Q: The target is a DUF3224 domain-containing protein from Rhodococcus, possibly just one domain of it: MSTRHAASTFDVSDFSPRDGSPSVATGVTPGDIEMVKNFSGDIEGRSVTRFVGGLTEDQSAGAYAAWESFEGSIDGVAGSFAFLHMQVLSDSTVEAMALHIVPSSGTGGLAGLAGAGGIRVDEDGTHRLWPDYLLPD

The binder is a nanobody, numbered sequentially along its chain, and starts as: QVQLQESGGGLVQAGGSLRLSCAASGYTKSIFEMGWYRQAPGKEREFVAAITKGGGIDYADSVKGRFTISRDNAKNTVYLQMNSLKPEDTAVYYCAALQQKFLFFMFYWGQGTQVTVSS

Predicted complex (target, then binder):
């Protein structure tokens, strides 16, 4: 069993904000948003995203975390899985990023899927996601 | 911050029309979607219509064919033309704006404008 690389792009749509603010106020108030991502490339399918995040008023600093529930395929293998990602913005630059497949979340052909990866928006606006993953035979 | 100011609400008889406006001010760069939500007494806020900067439009099923959303990008203003109004359209209507910076999404709300449709 060896690590494989998948490359994909995605679009975002169907934004649905959730009401409410945390009961503890801080210098950055997070928003809660549900959205849909549609993936093309080595990953094909869709995810429903639960997003929590916020930026300062001048948008120079902040963070988000997102839980993705995906259904579709990776390199032609069908199933579902969850993955988690986050980014931290500081001085208008992404300073930290993580993306992890949620262990034991895989179903169907993706049972046992594990790994990590990355997510970004290119300067031209292209949304990219790439796991480096392991899949049992 | 983005501030959203709605106008155009009021009382109207069933079958009538109203036109809502919402102007965005403040830090409006990167607003890529504006829209309308509504909240009737005792109910959760629900989606009505949205329009993107590129002109993509979506409507809730309950308002398709009766409501029309439009946008003036130069003025950062969105409009909702509401025709053939029904008593069930009675709600507070909220303007909303969605901003994106990289993968960070920020959602802004107006203060709301009351629409009351009498039977």
């Amino acid at each position: 069993m060896s690590t494989r690389h998948a490359a994909s792009t995605f679009d975002v749509s169907d934004f649905s904000p959730r009401d409410g603010s945390p009961s503890v106020a801080t210098g950055v108030t997070p928003g809660d948003i549900e959205m849909v991502k549609n993936f093309s490339g080595d990953i094909e399918g869709r995810s429903v995203t639960r997003f929590v995040g916020g930026l300062t008023e001048d948008q120079s600093a902040g963070a988000y975390a997102a839980w993705e529930s995906f259904e579709g395929s990776i390199d032609g293998v069908a199933g579902s899985f969850a993955f988690l990602h986050m980014q931290v913005l500081s001085d208008s630059t992404v300073e930290a990023m993580a993306l992890h497949i949620v262990p034991s979340s895989g179903t169907g052909g993706l049972a046992g899927l594990a790994g990590a990866g990355g997510i970004r928006v290119d300067e031209d606006g292209t949304h990219r996601l790439w796991p480096d993953y392991l899949l049992p035979d | 911050q983005v501030q959203l100011q709605e106008s155009g609400g009021g009382l109207v008889q069933a079958g009538g029309s109203l036109r809502l406006s919402c102007a965005a001010s403040g830090y409006t760069k990167s607003i890529f979607e504006m829209g309308w939500y509504r909240q009737a007494p005792g109910k959760e806020r629900e989606f009505v219509a949205a329009i993107t900067k590129g002109g993509g439009i979506d409507y809730a099923d309950s308002v398709k064919g009766r409501f029309t959303i439009s946008r003036d990008n130069a003025k950062n203003t969105v409009y909702l033309q509401m025709n053939s109004l029904k008593p069930e359209d009675t709600a507070v209507y909220y303007c909303a704006a969605l901003q994106q910076k990289f993968l960070f999404f920020m959602f802004y709300w107006g203060q709301g404008t009351q629409v009351t449709v009498s039977s």

Where do they meet?

A: On a largely hydrophobic face of the target's strands, including M35, F51, L55, Y64 and L89, bordered by loops carrying F15, P17 and Q59. The binder's CDR3 loop supplies most contacts, helped by CDR1 and the framework. All structures and effects on binding here are computed predictions, not measurements. Each swap is made on the best design so far, called the reference.

Q: The first trial is L103Y in CDR3, where leucine touches target Y64, I119, R120 and V121. What happens?

A: Predicted binding is greatly reduced. The tyrosine cannot be placed reliably, so there are no contacts to interpret.

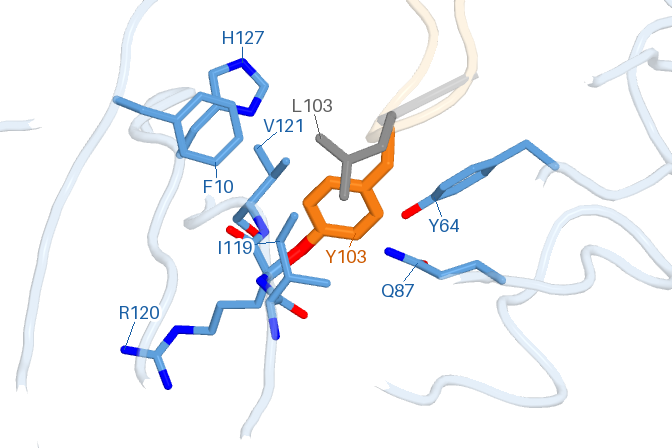
L103Y near target Y64, I119 and V121, with the old side chain gray, the new one orange and target residues blue. Only one of the repeated predictions is pictured each time, with dashes for its possible hydrogen bonds; the text counts only contacts that most of the models share.

Q: And L103F, replacing the same leucine?

A: It scores below the reference, although the ring keeps leucine's partners and adds target F10, Q87 and H127. Taken with tyrosine, this suggests that the spot suits a compact aliphatic side chain better than a ring.

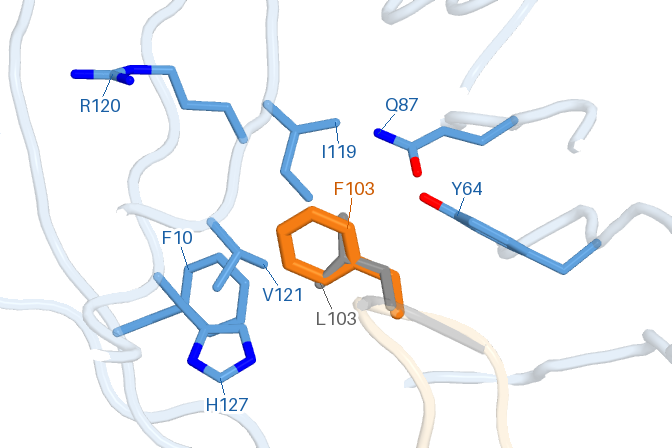
L103F beside target F10, Y64, V121 and H127.

Q: F105, also in CDR3, lies against target V12, F15, M35 and F51. How does F105M fare?

A: It comes out behind in the prediction. Methionine keeps those partners except V12; elsewhere, binder Q100 loses its hydrogen bond to target H127, and binder F102 leaves target L89. A flexible chain may cover this patch less well than a flat ring.

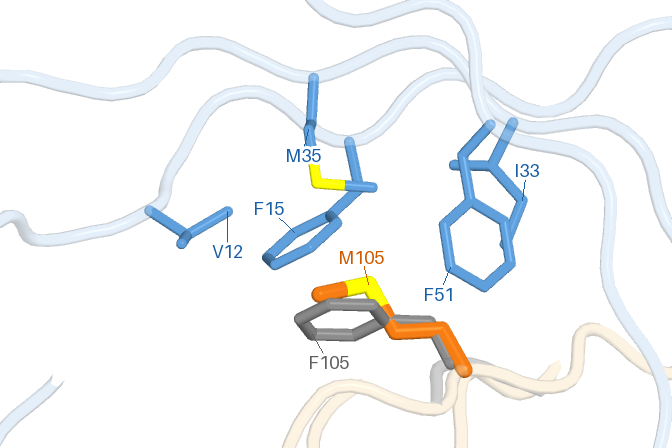
F105M with target V12, F15, M35 and F51.

Q: What about F105L on that patch?

A: The swap is predicted to impair binding. Leucine trades target V12 for I33 and retains the rest, so hydrophobic character alone seems insufficient here.

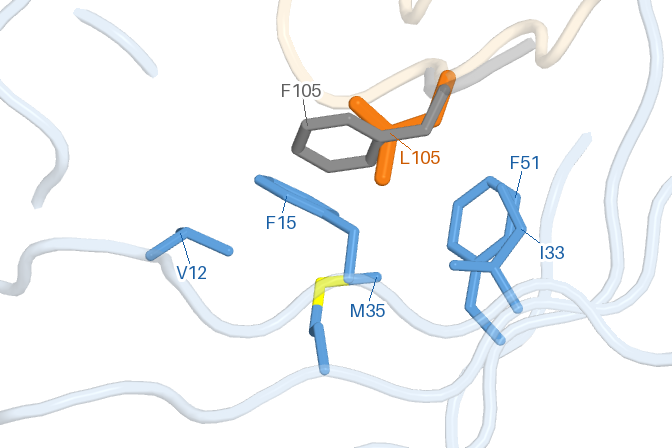
F105L among target V12, F15, I33, M35 and F51.

Q: In CDR1, Y27 only grazes target D58 and Q59. What does Y27F do?

A: Predicted binding is improved, and this becomes the reference. Without the hydroxyl, the ring has no consistent target contact, though binder F107 now reaches target F15. The local contacts don't explain the gain, which may be indirect.

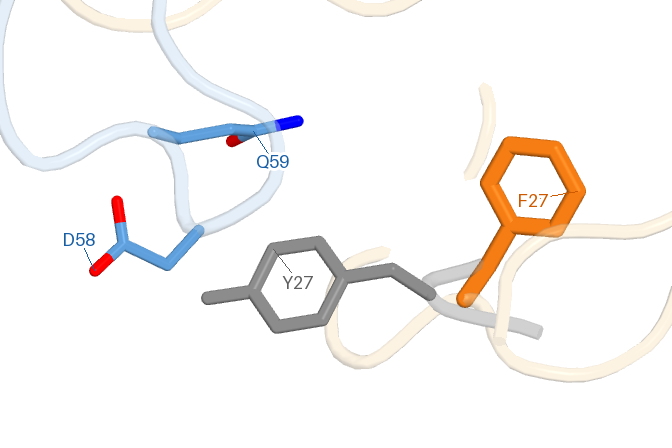
Y27F near target D58 and Q59.

Q: With F27 in place, what does F105Y do to the ring facing target V12, F15, M35 and F51?

A: Predicted binding is essentially unchanged, so F105 stays. Tyrosine loses V12, just as methionine and leucine do, which suggests that the aromatic ring matters more than that contact.

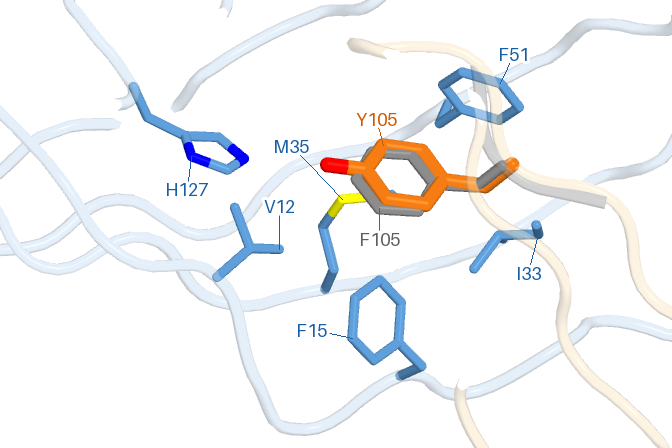
F105Y with target V12, F15, M35 and F51.

Q: K101 in CDR3 touches target L55 and L89 and hydrogen-bonds to the backbone of Q59. How does K101R compare?

A: It scores about level and is not kept. Arginine preserves the backbone bond and L55 contact, gives up L89, leans on Q59 and hydrogen-bonds to target S92. These exchanges may cancel out.

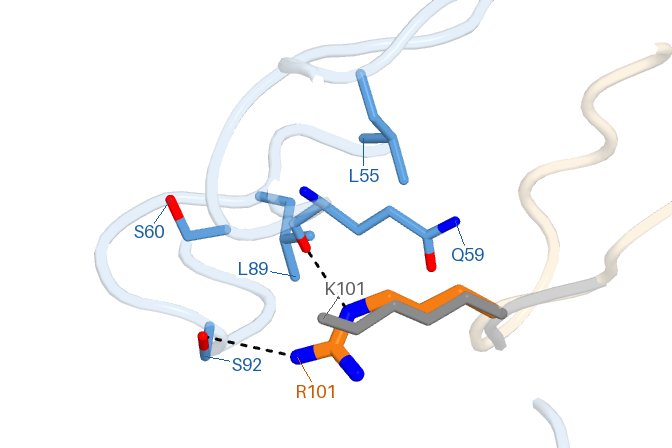
K101R beside target L55, Q59, L89 and S92.

Q: F104 in CDR3 sits against target L55, A63, Y64, Q87 and L89. What comes of F104L?

A: It comes out ahead in the prediction and joins F27 in the reference. Leucine gives up Q87 but reaches target G54 and G62, perhaps because a smaller side chain settles closer to the backbone these glycines expose. Binder F102 gains target S92 and T93, while binder K101 and M106 leave L55. Target Q59 exchanges a hydrogen bond with binder Y108 for one with the backbone of binder G26.

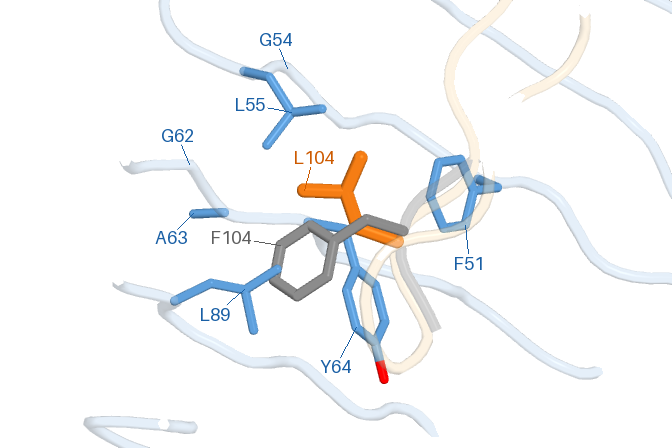
F104L among target G54, L55, G62, Y64 and L89.

Q: Binder F27 now just brushes target Q59. What if F27Y restores the hydroxyl?

A: Predicted binding is reduced, so F27 remains. Tyrosine rests against Q59 and binder K101 and M106 gain contacts, but the bond from binder G26 disappears, as does F102's contact with target S92. Phenylalanine leads in both backgrounds, with no clear structural reason.

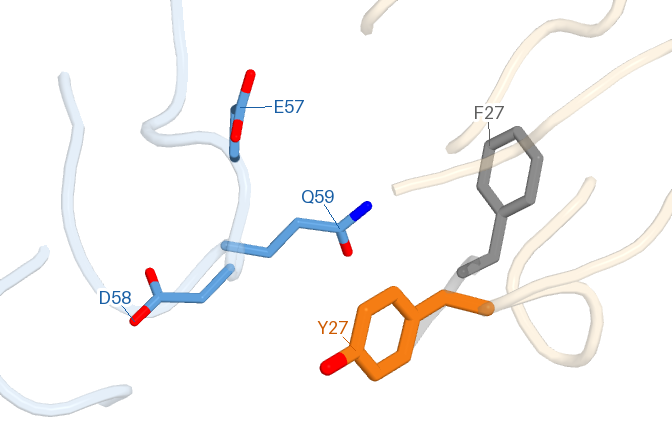
F27Y near target E57, D58 and Q59.

Q: M106 in CDR3 skims target T29, G31, I33 and G53 through L55. What about M106L?

A: The prediction is about the same, and methionine stays. Leucine makes firmer contact with G54 and L55, but either hydrophobic chain appears adequate.

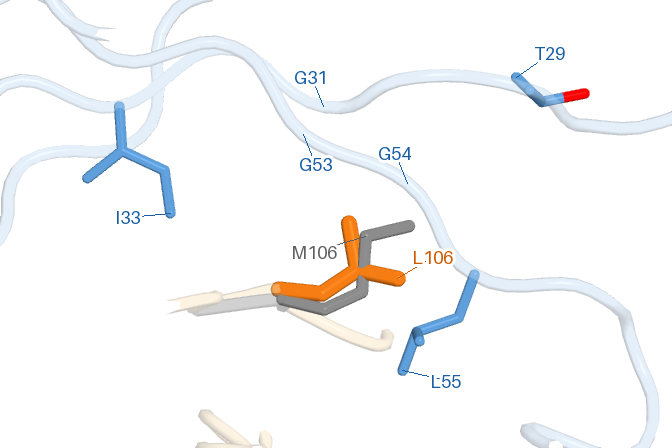
M106L with target T29, I33, G54 and L55.

Q: Binder F105 still meets target V12, F15, M35 and F51. How does F105Y fare alongside L104?

A: It scores level with the reference and is not carried forward. Tyrosine loses V12 and hydrogen-bonds to target H127, while binder Q100 loses its own bond there. One bond probably just replaces the other.

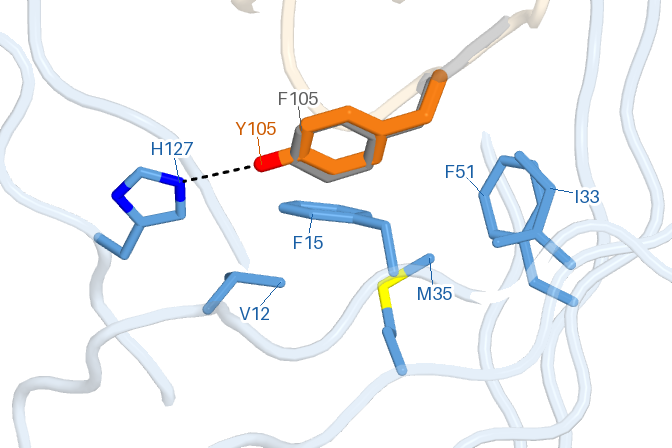
F105Y beside target F15, M35, F51 and H127.

Q: And F105W, putting a larger ring on the same patch?

A: Predicted binding is effectively unchanged, leaving F105 in place. Tryptophan touches the same residues, although binder G26 loses its bond to target Q59. The patch seems to accept aromatics of different sizes.

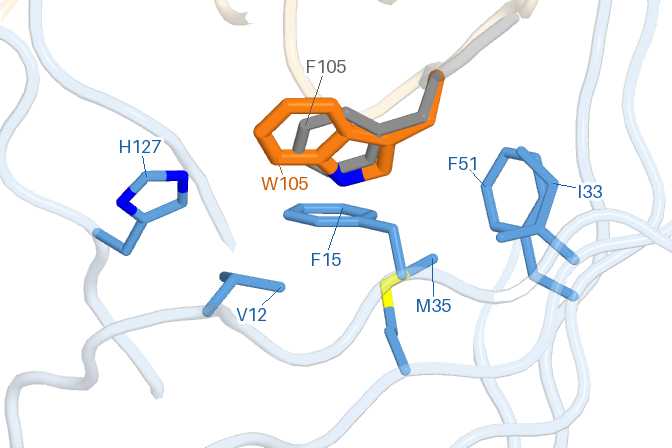
F105W with target V12, F15, M35 and F51.

Q: F102 in CDR3 covers target L89, S92, T93 and V94. What does F102M do?

A: It comes out about even, so the reference stands. Methionine holds all but T93; binder K101 loses its bond to target Q59, and binder L103 its contact with target Q87. A ring appears optional here.

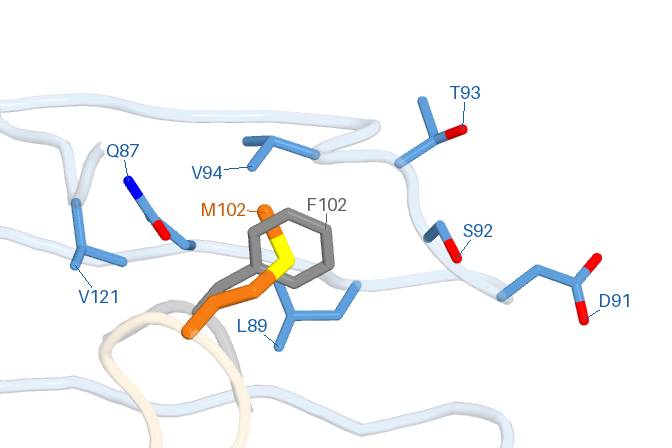
F102M near target L89, S92, T93 and V94.

Q: What about F102P, against those same residues?

A: This swap is predicted to impair binding. Proline abandons them for target V121, and neighboring contacts shift. It is probably too short to span the surface, and its constrained backbone may reshape the loop.

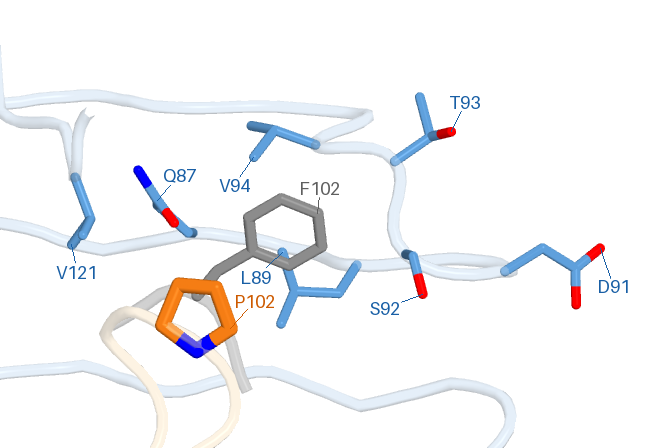
F102P with target L89, S92, V94 and V121.

Q: Binder K101 currently touches target L89 and bonds to the Q59 backbone. How does K101L compare?

A: Predicted binding hardly moves, and lysine stays. Leucine keeps L89 without the hydrogen bond, while binder K29 comes against target Q59. Neither the charge nor that bond seems essential.

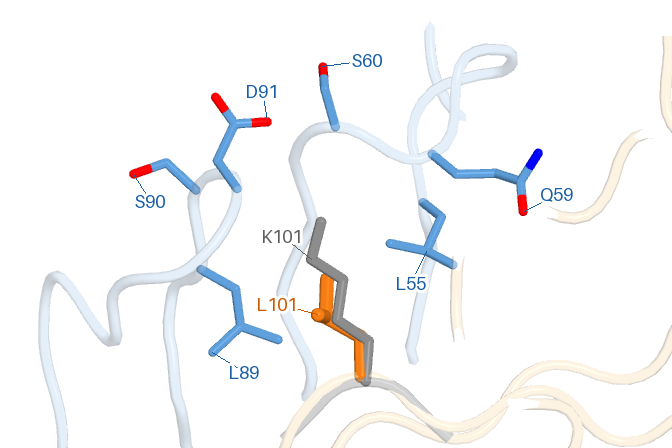
K101L beside target L55, Q59 and L89.

Q: F32 in CDR1 rests on target F15. What happens with F32I?

A: It scores above the reference and is carried forward with F27 and L104. Isoleucine still touches F15. Binder Q1 gains a backbone-to-backbone hydrogen bond with target E57, and binder F27 and M106 reach target Q59 and L55 respectively, while the G26 bond is lost. The smaller side chain may let the binder seat differently.

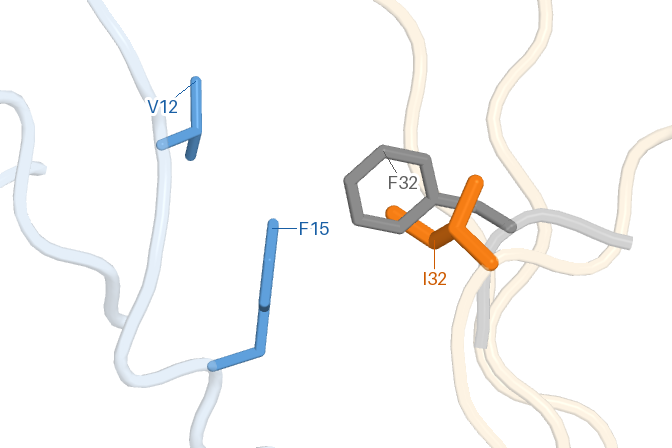
F32I near target V12 and F15.

Q: Binder L104 contacts target G54, L55, G62, A63, Y64 and L89. What does L104W do?

A: It comes out behind in the prediction. Tryptophan adds target Q87 and V88 and hydrogen-bonds to the backbone at G54 and A63. However, binder Q1 loses its bond to target E57, and binder F27 and F102 leave target Q59 and S92 respectively. Since leucine also beats phenylalanine, bulk here may disturb the wider fit.

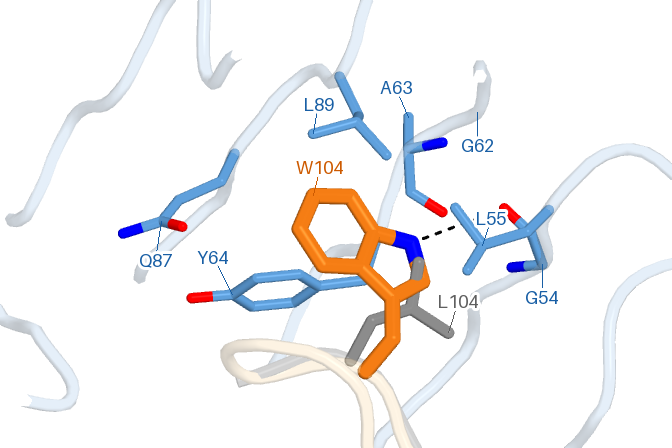
L104W among target G54, A63, Y64, Q87 and L89.

Q: With I32 present, what does F105L do at the contact with target V12, F15, M35 and F51?

A: Predicted binding is reduced. Leucine loses V12, binder Q1 and F102 part from target E57 and S92 respectively, and binder D58 approaches the like-charged target D14. This again points to a preference for a ring.

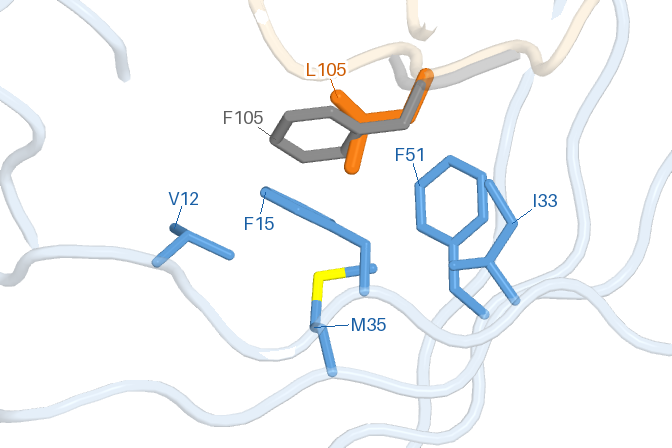
F105L with target V12, F15, M35 and F51.

Q: Which design is best overall?

A: Y27F+F32I+F104L, which scores far above the start and has a confidently predicted interface: QVQLQESGGGLVQAGGSLRLSCAASGFTKSIIEMGWYRQAPGKEREFVAAITKGGGIDYADSVKGRFTISRDNAKNTVYLQMNSLKPEDTAVYYCAALQQKFLLFMFYWGQGTQVTVSS

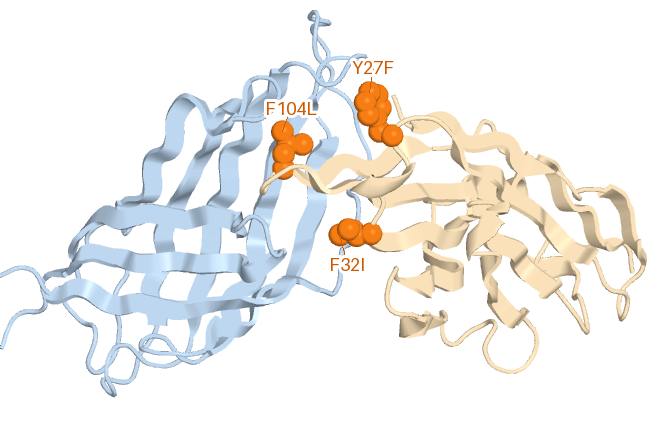
The whole final complex, with the target pale blue, the binder pale orange and the side chains of Y27F+F32I+F104L as orange spheres.

Q: What does this target want from a binder?

A: The predictions favor a hydrophobic CDR3 with each side chain sized to its spot: phenylalanine or methionine at 102 over target L89 and V94, leucine at 103 against Y64 and V121, leucine at 104 by G54 and G62, and an aromatic at 105 against F15, M35 and F51. In CDR1, they prefer phenylalanine to tyrosine at 27 and isoleucine to phenylalanine at 32. Binder positions 101 and 106 tolerate the swaps tried. The predictions argue against rings at 103 or 104, proline at 102, and leucine or methionine at 105, even where such a swap adds contacts.